Tuning an antibody Fv against archaeal Rpo5

The surface this antibody covers is an acidic helix, with the loop and strands beside it, on Rpo5, a subunit of archaeal DNA-directed RNA polymerase. All structures and binding effects here are computed predictions, and none has been measured.

Target: MKKIDPTHHELVPEHVVLEEEEVEDLLQIYNITRDKLPLIKAADPVVKAIGARPGQVVKIIRRGSPAGEAVTYRLIIK

Starting Fv: VH: EVQLVESGGGLVQPGGSLRLSCAASGYDFGRGRMNWVRQAPGKGLEWMGWISIFFDPIIYADSVKGRFTFSLDTSKSTAYLQMNSLRAEDTAVYYCARSGKYFVLDYWGQGTLVTVSS VL: DIQMTQSPSSLSASVGDRVTITCKASQNIDDKLAWYQQKPGKAPKALIYSASNLQSGVPYRFSGSGSGTDFTLTISSLQPEDFATYYCQQGYSKAFTFGQGTKVEIK

Co-folded model of the target and the binder:
């Protein structure tokens, strides 16, 4: 049985972990606090595959929509 | 070592256009912010805005919004400043400067002079 | 926009003097303040980040203090290479702003 890396599956958007300074940039740009970010669970298969941990923030890039590239940011929680 | 080199400055007539380049090396161009800062002769520093490939919004200072456009070419590690509808008050030395941690401009280019004169 | 006001606009001092420059923000900016030194014909150089932290390679005679709205740059014993113009900059908002500058001249 082959194991599939969820980060390379065609239907899975790209996930990029922000460095802490990039999280500070994000919060400044949107004038929000960390607790106002949309959430994603640490148990999410892609979050596990990229080795991200609760408290980190991920940038999720979905390409191929009619509007072009869609980007969201999510805070990782347990 | 981070290095930033501006080019493209020169003499241009009012109402004209000019594109400045900022060639970058020594850092991950896909992360961090590239800022543009100008300084009119004998005057202080004026922050003009920043662009980042990592974050969607481009932030412009009110003084340049609508006339100036920032862009990036990641294949050349180069930031661009397109200036349109130039006015005499746009005469200045133009710097690119990198910001990242702690929101400080920690690396600067040498500057390129733009003179807007009839 | 957050306005940054420096005092004085210029000062004259001798080598060895203690020099104090102030920067006032129009609103609370926490500790999100940087100081820069600029010599004629040169790009600015960062000295201080986060109000009080020295950039690498900056001499210890430079120090910064303050938080909220009132900030100070101090040069404890002015050296010949310190005659320059100094700027503060807030990084609290996404739209950065500089103070108008303080020129430090030889007496």
């Amino acid at each position: 049985m082959k194991k599939i890396d969820p980060t390379h599956h065609e239907l899975v958007p790209e996930h990029v972990v922000l460095e802490e300074e990039e999280v500070e940039d994000l919060l400044q740009i949107y004038n929000i606090t960390r607790d106002k970010l949309p959430l994603i669970k640490a148990a999410d298969p892609v979050v596990k595959a990229i080795g991200a941990r609760p408290g980190q923030v991920v940038k999720i890039i979905r390409r191929g929509s009619p509007a072009g590239e869609a980007v969201t940011y999510r805070l990782i929680i347990k | 070592e981070v290095q930033l080199v501006e080019s493209g400055g020169g003499l241009v007539q009012p109402g004209g256009s000019l594109r400045l380049s900022c060639a970058a090396s020594g850092y991950d161009f896909g992360r961090g912010r590239m800022n543009w800062v100008r300084q009119a002769p004998g005057k202080g520093l004026e922050w003009m805005g920043w662009i980042s490939i990592f974050f969607d919004p481009i932030i412009y200072a009110d003084s340049v919004k609508g006339r100036f456009t920032f862009s990036l070419d990641t294949s050349k590690s180069t930031a661009y400043l397109q200036m349109n509808s130039l006015r005499a008050e746009d005469t200045a030395v133009y710097y690119c400067a990198r910001s990242g941690k702690y929101f400080v401009l920690d690396y600067w280019g040498q500057g390129t002079l733009v003179t807007v004169s009839s | 926009d957050i306005q940054m006001t420096q005092s004085p606009s210029s000062l004259s001092a001798s080598v060895g003097d203690r020099v104090t420059i102030t920067c006032k923000a129009s609103q609370n900016i926490d500790d999100k303040l940087a100081w820069y030194q600029q010599k004629p014909g040169k790009a600015p150089k960062a000295l201080i980040y986060s109000a009080s932290n020295l950039q690498s390679g900056v001499p210890y005679r430079f120090s910064g203090s303050g938080s909220g709205t009132d900030f100070t740059l101090t040069i404890s014993s002015l050296q010949p290479e310190d005659f320059a113009t100094y700027y503060c900059q807030q990084g609290y908002s996404k739209a950065f702003t500089f103070g108008q500058g303080t020129k430090v001249e030889i007496k």

Antibody residues carry H: or L: for the heavy or light chain and are numbered sequentially along each; unprefixed residues belong to the target. The helix presents Glu21, Glu22, Glu24, Asp25, Gln28 and Ile29, while neighbouring strands supply Val16, Val17, Lys59 and Tyr73. Each design is built on, and compared with, the best design so far.

The first design is H:W50V/H:F54H/L:F96H. H:Trp50 rests on Ile29, and L:Phe96 grazes Gln28. H:Phe54, in CDR-H2, lies against Val16, Leu18, Glu22 and Lys59, with a backbone hydrogen bond to Lys59. Predicted binding is weaker. No reliable pose emerges, and the loss of hydrophobic surface is only a plausible cause.

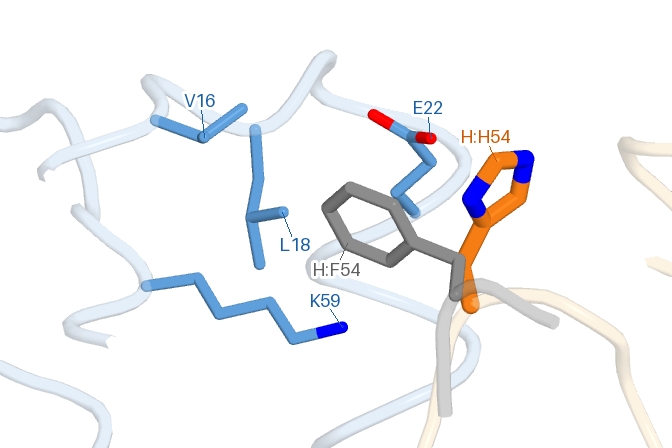
H:F54H beside Val16, Leu18, Glu22 and Lys59, with the old side chain gray, the new one orange and target residues blue. Dashes in these pictures mark polar contacts in a single prediction; some don't hold up in repeat predictions, and the text doesn't count them.

H:F54Y adds a hydroxyl to that same ring by Val16 and Leu18. The mutation is predicted to be deleterious. The model cannot place the antibody reliably; perhaps a polar group at the ring's tip fits this patch poorly.

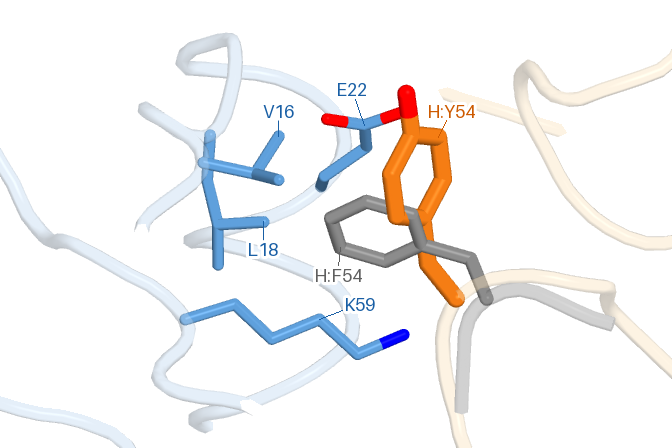
H:F54Y with Val16, Leu18, Glu22 and Lys59.

H:R31M/H:R33S/H:W50F changes the tryptophan on Ile29 and both CDR-H1 arginines. H:Arg31 forms a salt bridge with Glu22, touches Glu19 and hydrogen-bonds to the Val17 backbone; H:Arg33 pairs with Asp25 and hydrogen-bonds to Gln28. Predicted affinity is lower. The pose is uncertain, but removing positive charge opposite an acidic helix probably contributes.

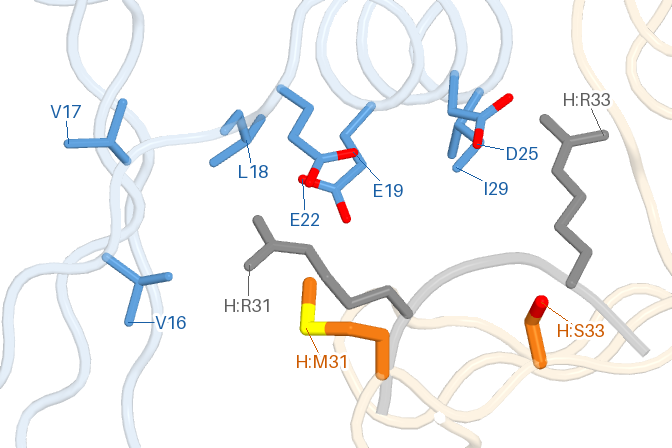
H:R31M/H:R33S overlaid on the earlier design's pose, near Val17, Glu19, Glu22 and Asp25.

In H:F55Y/H:D56G/H:K101R, the old H:Phe55 contacts Glu22, Asp25, Leu26, Ile29 and Tyr73, H:Asp56 touches Val71, and H:Lys101 lies on Glu21. The combination is predicted to be neutral. H:Arg101 gains a salt bridge to Glu24, and the H:Gly32 backbone bonds to Glu21. However, H:Tyr55 retains only Ile29, H:Gly56 has no stable contact, and H:Arg31 loses Glu22 and Val17. Gains and losses seem to cancel, and the starting design stays.

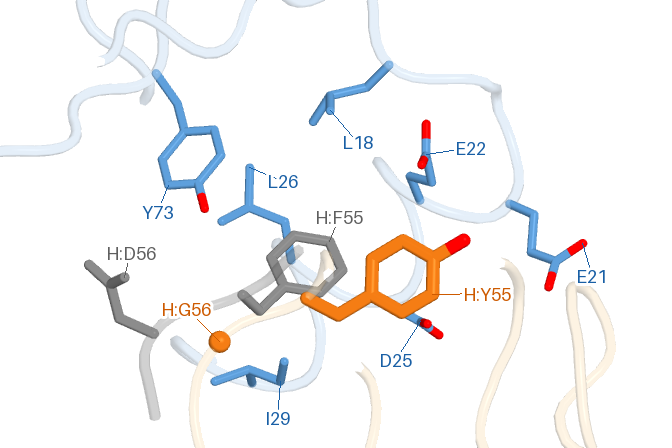
H:F55Y/H:D56G with Glu22, Asp25, Leu26, Ile29 and Tyr73.

H:R31H/H:W50I/L:G91R replaces the arginine on Glu22, the tryptophan on Ile29, and a CDR-L3 glycine whose backbone bonds to Gln28. This design is less likely to bind, by the model, which finds no dependable pose. Histidine is shorter than arginine and mostly uncharged, though crowding where the glycine sat could equally matter.

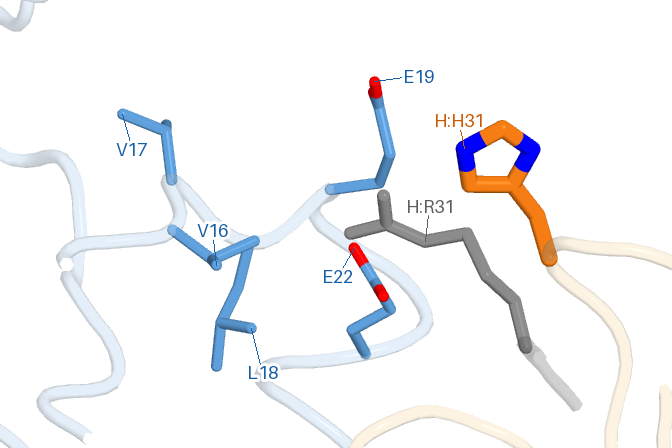
H:R31H near Val17, Glu19 and Glu22.

H:P57V changes a CDR-H2 proline that only brushes Ile29 and Tyr30. The modelled interface improves greatly, and this becomes the best design so far. H:Val57 packs against Ile29, so a branched hydrophobic side chain probably covers that residue better. Removing proline's backbone constraint may also help the loop settle.

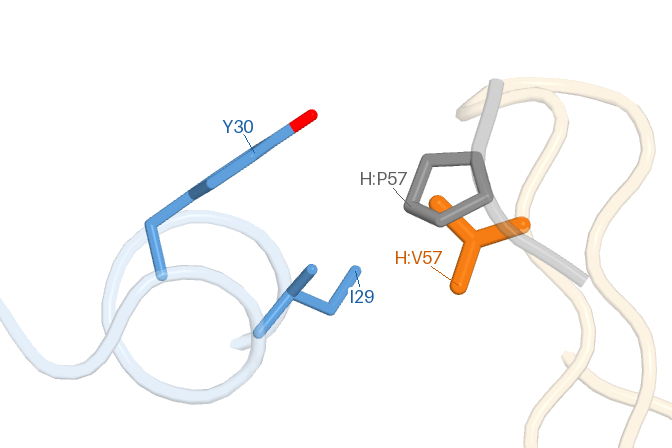
H:P57V with Ile29 and Tyr30.

H:R33K/H:F55D/L:Y92K alters the arginine on Asp25 and Gln28, the phenylalanine lying along the helix (now also touching Leu18), and a tyrosine whose backbone bonds to Gln28. Predicted binding is much weaker, with no credible pose. An aspartate near Glu22 and Asp25 would be repelled, but the three mutations cannot be separated.

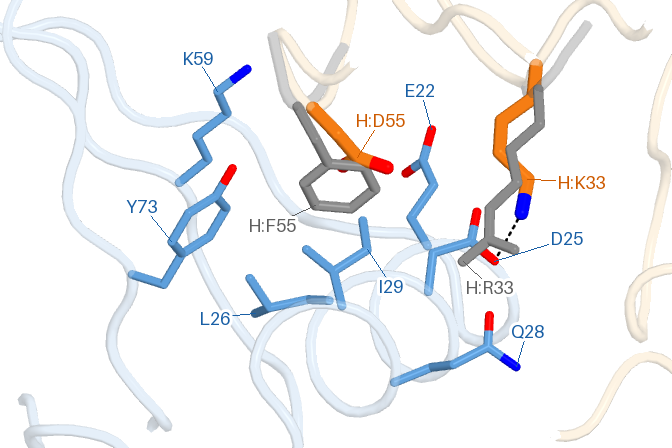
H:F55D/H:R33K with Glu22, Asp25, Leu26, Gln28 and Ile29.

H:R33Y changes only the arginine that holds Asp25 and Gln28. The modelled interface deteriorates. H:Tyr33 packs against Asp25 and hydrogen-bonds to it, but the Gln28 bond goes, as does the one from the L:Ser93 backbone. H:Lys101 gains a salt bridge to Glu21, yet a neutral hydroxyl apparently cannot replace arginine's charge and paired interactions.

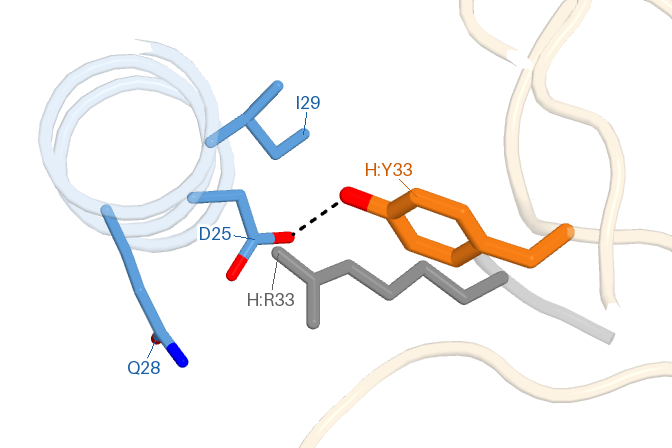
H:R33Y with Asp25, Gln28 and Ile29.

L:Y92N replaces the CDR-L3 tyrosine that bonds to Gln28 through its backbone. Predicted affinity is essentially unchanged, and the mutation is not kept. L:Asn92 only skims Gln28, suggesting that neither the ring nor that bond contributes much.

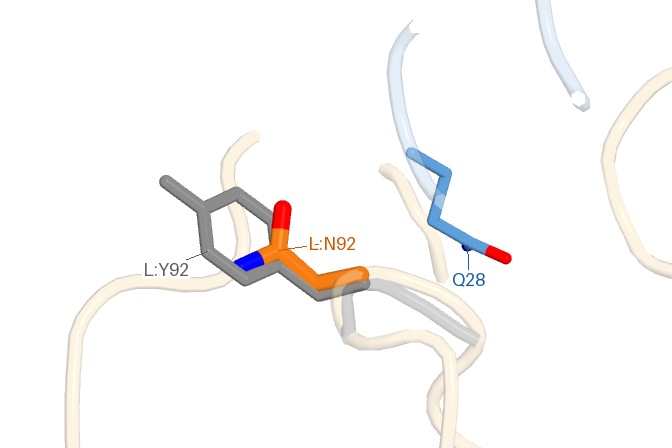
L:Y92N beside Gln28.

H:R33L puts an aliphatic side chain in place of the partner of Asp25 and Gln28. It is predicted to be strongly deleterious, and no trustworthy pose remains. Leucine offers neither charge nor a side-chain hydrogen bond, which may explain why it fares worse than tyrosine.

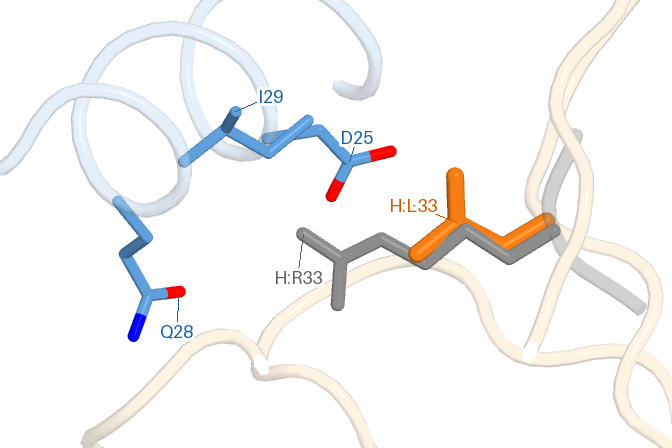
H:R33L with Asp25, Gln28 and Ile29.

H:F54R/H:F55L/L:G91L replaces both CDR-H2 phenylalanines, which together span Val16 to Ile29, and the glycine bonded to Gln28. Predicted affinity is much lower. H:Arg54 forms a salt bridge with Glu22 but leaves Val16, Leu18 and Lys59, while H:Arg31 loses its own Glu22 bridge. H:Leu55 keeps only Asp25, Leu26 and Tyr73, and L:Leu91 hardly reaches Gln28. Packing seems to be sacrificed for a salt bridge that merely changes hands.

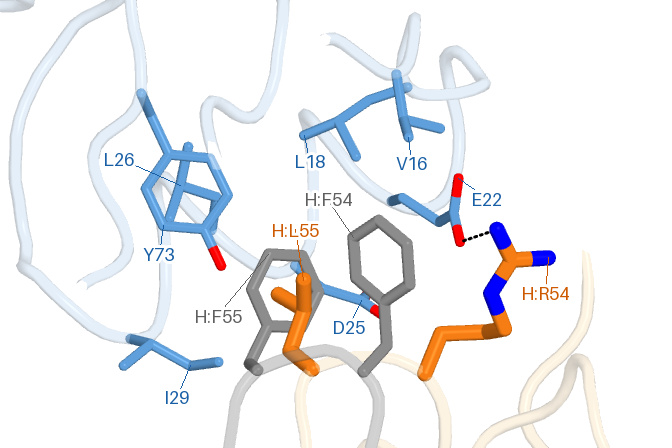
H:F55L/H:F54R with Val16, Leu18, Glu22, Asp25, Leu26 and Tyr73.

H:F55Y/H:G100H/H:Y102H changes the ring along the helix and two CDR-H3 residues: H:Gly100 grazes Glu21, and H:Tyr102 has no lasting contact. Predicted binding is stronger, and all three mutations carry forward. H:Tyr55 hydrogen-bonds to Asp25 and the Glu22 backbone while packing on both and on Ile29. H:His100 bonds to Glu19, and H:His102 brushes Glu21. The added polar contacts probably help, though credit cannot be divided. H:F55Y made different contacts earlier, so its surroundings appear to matter.

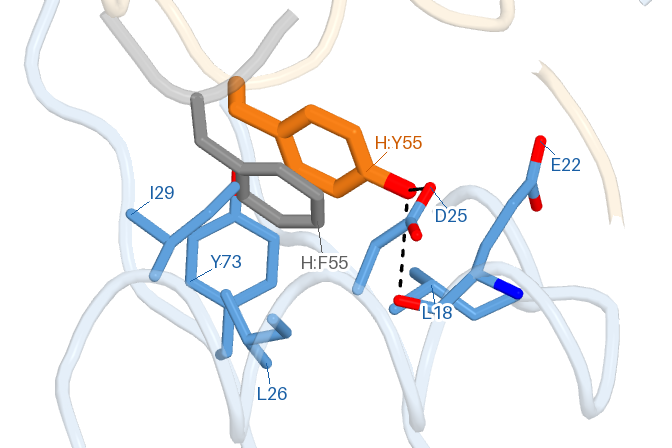
H:F55Y with Glu22, Asp25, Leu26 and Ile29.

H:R31K/H:W50Y/H:Y55R exchanges the arginine on Glu22 and Val17, the tryptophan on Ile29, and the newly bonded tyrosine. The design is less likely to bind, by the model, and the pose shifts. H:Lys31 scarcely meets Glu22, H:Tyr50 bonds to Asp25, and H:Arg55 lies on Leu26 and Ile29 and bonds to Tyr73. H:Arg33 gains Glu24 but loses Gln28, while H:Phe54 loses Val16 and its Lys59 bond. The new polar contacts seem not to repay those disturbed.

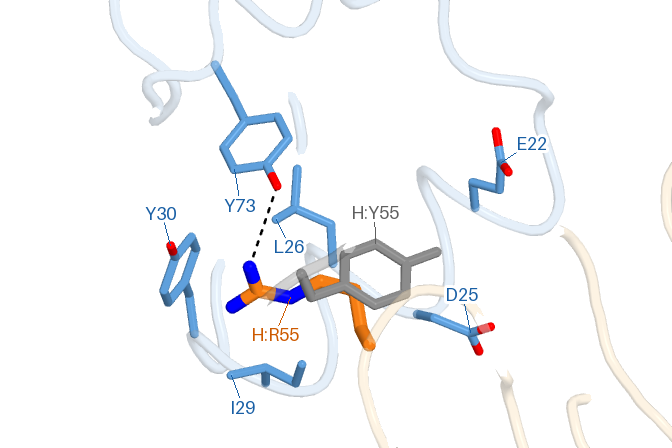
H:Y55R with Glu22, Asp25, Leu26, Ile29 and Tyr73.

In H:I53N/H:F54W/L:Y92L, the old H:Ile53 and L:Tyr92 only graze Lys59 and Gln28 respectively, while H:Phe54 covers Val16, Leu18, Glu22 and Lys59. The set is predicted to be beneficial and becomes the best design so far. H:Trp54 keeps that packing and the Lys59 backbone bond, and adds a hydrogen bond to Glu22. H:Asn53 makes no stable contact, L:Leu92 stays marginal, and H:Arg31 loses its Val17 bond. The indole, both hydrophobic and a hydrogen-bond donor, may explain the gain, but it is not tested alone.

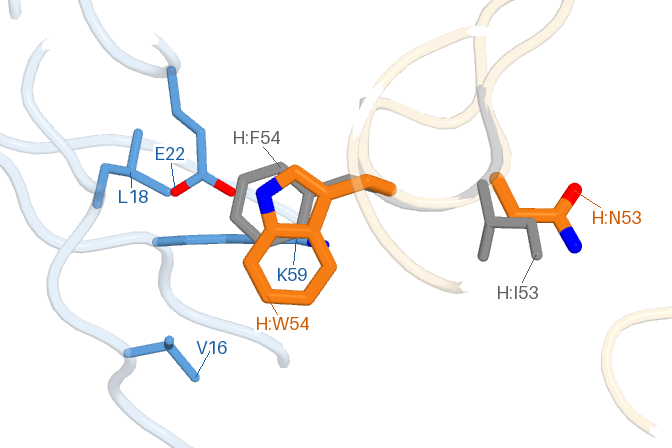
H:F54W/H:I53N with Val16, Leu18, Glu22 and Lys59.

H:R33I/H:F103N/L:G91N replaces the arginine on Asp25, the glycine bonded to Gln28, and a CDR-H3 phenylalanine covering Glu24, Asp25 and Gln28. The modelled interface deteriorates sharply. H:Ile33 merely brushes Ile29, and H:Asn103 trades packing for a Gln28 hydrogen bond. L:Asn91 keeps the backbone bond, but L:Ser93 loses its own. Despite extra CDR-H2 contacts, losing the Asp25 salt bridge is probably costly again.

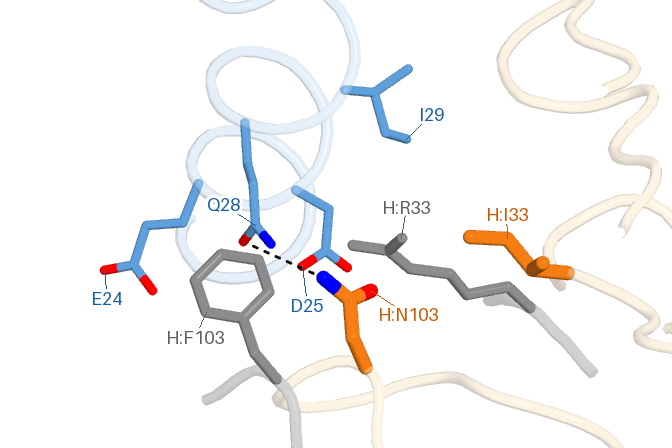
H:F103N/H:R33I with Glu24, Asp25, Gln28 and Ile29.

H:W54I removes the indole that covers Val16, Leu18, Glu22 and Lys59. Predicted binding is far weaker. H:Ile54 retains only Leu18 and the Lys59 backbone bond, although H:Arg31 regains Val17 and H:His100 bonds to Glu19. In this background, isoleucine seems too small to span the patch, and its side chain cannot bond to Glu22.

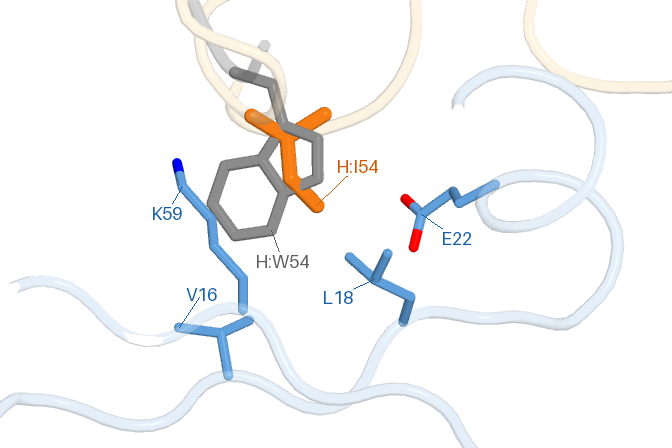
H:W54I with Val16, Leu18, Glu22 and Lys59.

H:W54I/H:D56N/H:F103H repeats that substitution while changing H:Asp56, now without a stable contact, and the phenylalanine over Glu24, Asp25 and Gln28. Predicted affinity is about level with the best design so far, which is retained. H:Ile54 touches Leu18 and bonds through its backbone to Tyr73, H:Asn56 packs on Val71, and H:His103 bonds to Asp25. H:Arg33 and L:Gly91 lose their Gln28 bonds. The added mutations together offset H:W54I, perhaps partly by removing negative charge, though the contacts do not fully explain it.

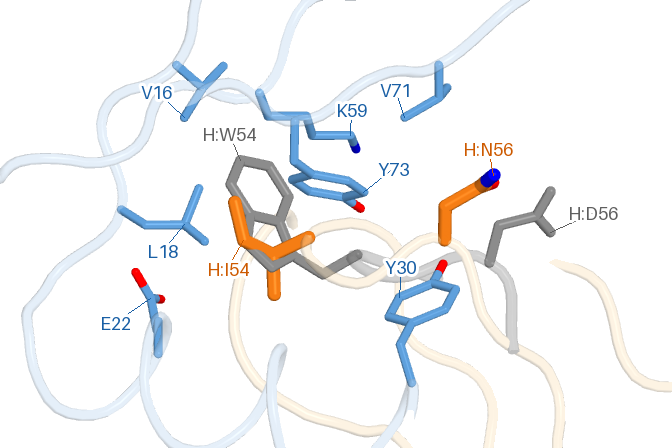
H:W54I/H:D56N with Val16, Leu18, Glu22, Lys59, Val71 and Tyr73.

The best design overall carries H:I53N/H:F54W/H:F55Y/H:P57V/H:G100H/H:Y102H/L:Y92L. Its predicted binding is much stronger than that of the start, and its interface is modelled with confidence.

Final Fv: VH: EVQLVESGGGLVQPGGSLRLSCAASGYDFGRGRMNWVRQAPGKGLEWMGWISNWYDVIIYADSVKGRFTFSLDTSKSTAYLQMNSLRAEDTAVYYCARSHKHFVLDYWGQGTLVTVSS VL: DIQMTQSPSSLSASVGDRVTITCKASQNIDDKLAWYQQKPGKAPKALIYSASNLQSGVPYRFSGSGSGTDFTLTISSLQPEDFATYYCQQGLSKAFTFGQGTKVEIK

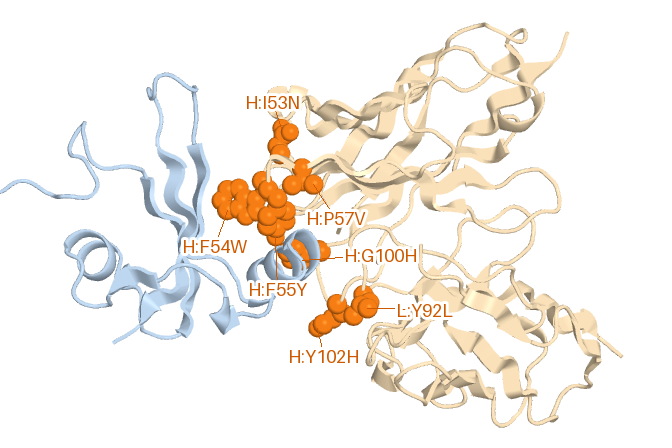
The final complex, with the target pale blue, the binder pale orange and side chains that differ from the start as orange spheres.

For this target, the predictions favor positive charge opposite the acidic helix, flanked by aromatic packing. The clearest requirement is arginine at H:33, holding Asp25 and Gln28; tyrosine and leucine each do worse alone. Ile29 favors hydrophobic cover, with valine at H:57 the only isolated gain. H:Arg31 on Glu22 and H:Trp50 on Ile29 look worth keeping, although they are only changed in combinations.

The favored CDR-H2 has tryptophan at H:54, spanning Val16, Leu18, Glu22 and Lys59, and tyrosine at H:55, bonding to Glu22 and Asp25. H:Phe103 covers Glu24, Asp25 and Gln28, and the backbones of L:Gly91 and L:Ser93 hold Gln28, while L:92 tolerates different side chains. The predictions argue against an uncharged H:33, tyrosine or an uncompensated isoleucine at H:54, and, more tentatively, trading either CDR-H2 ring for a charged side chain.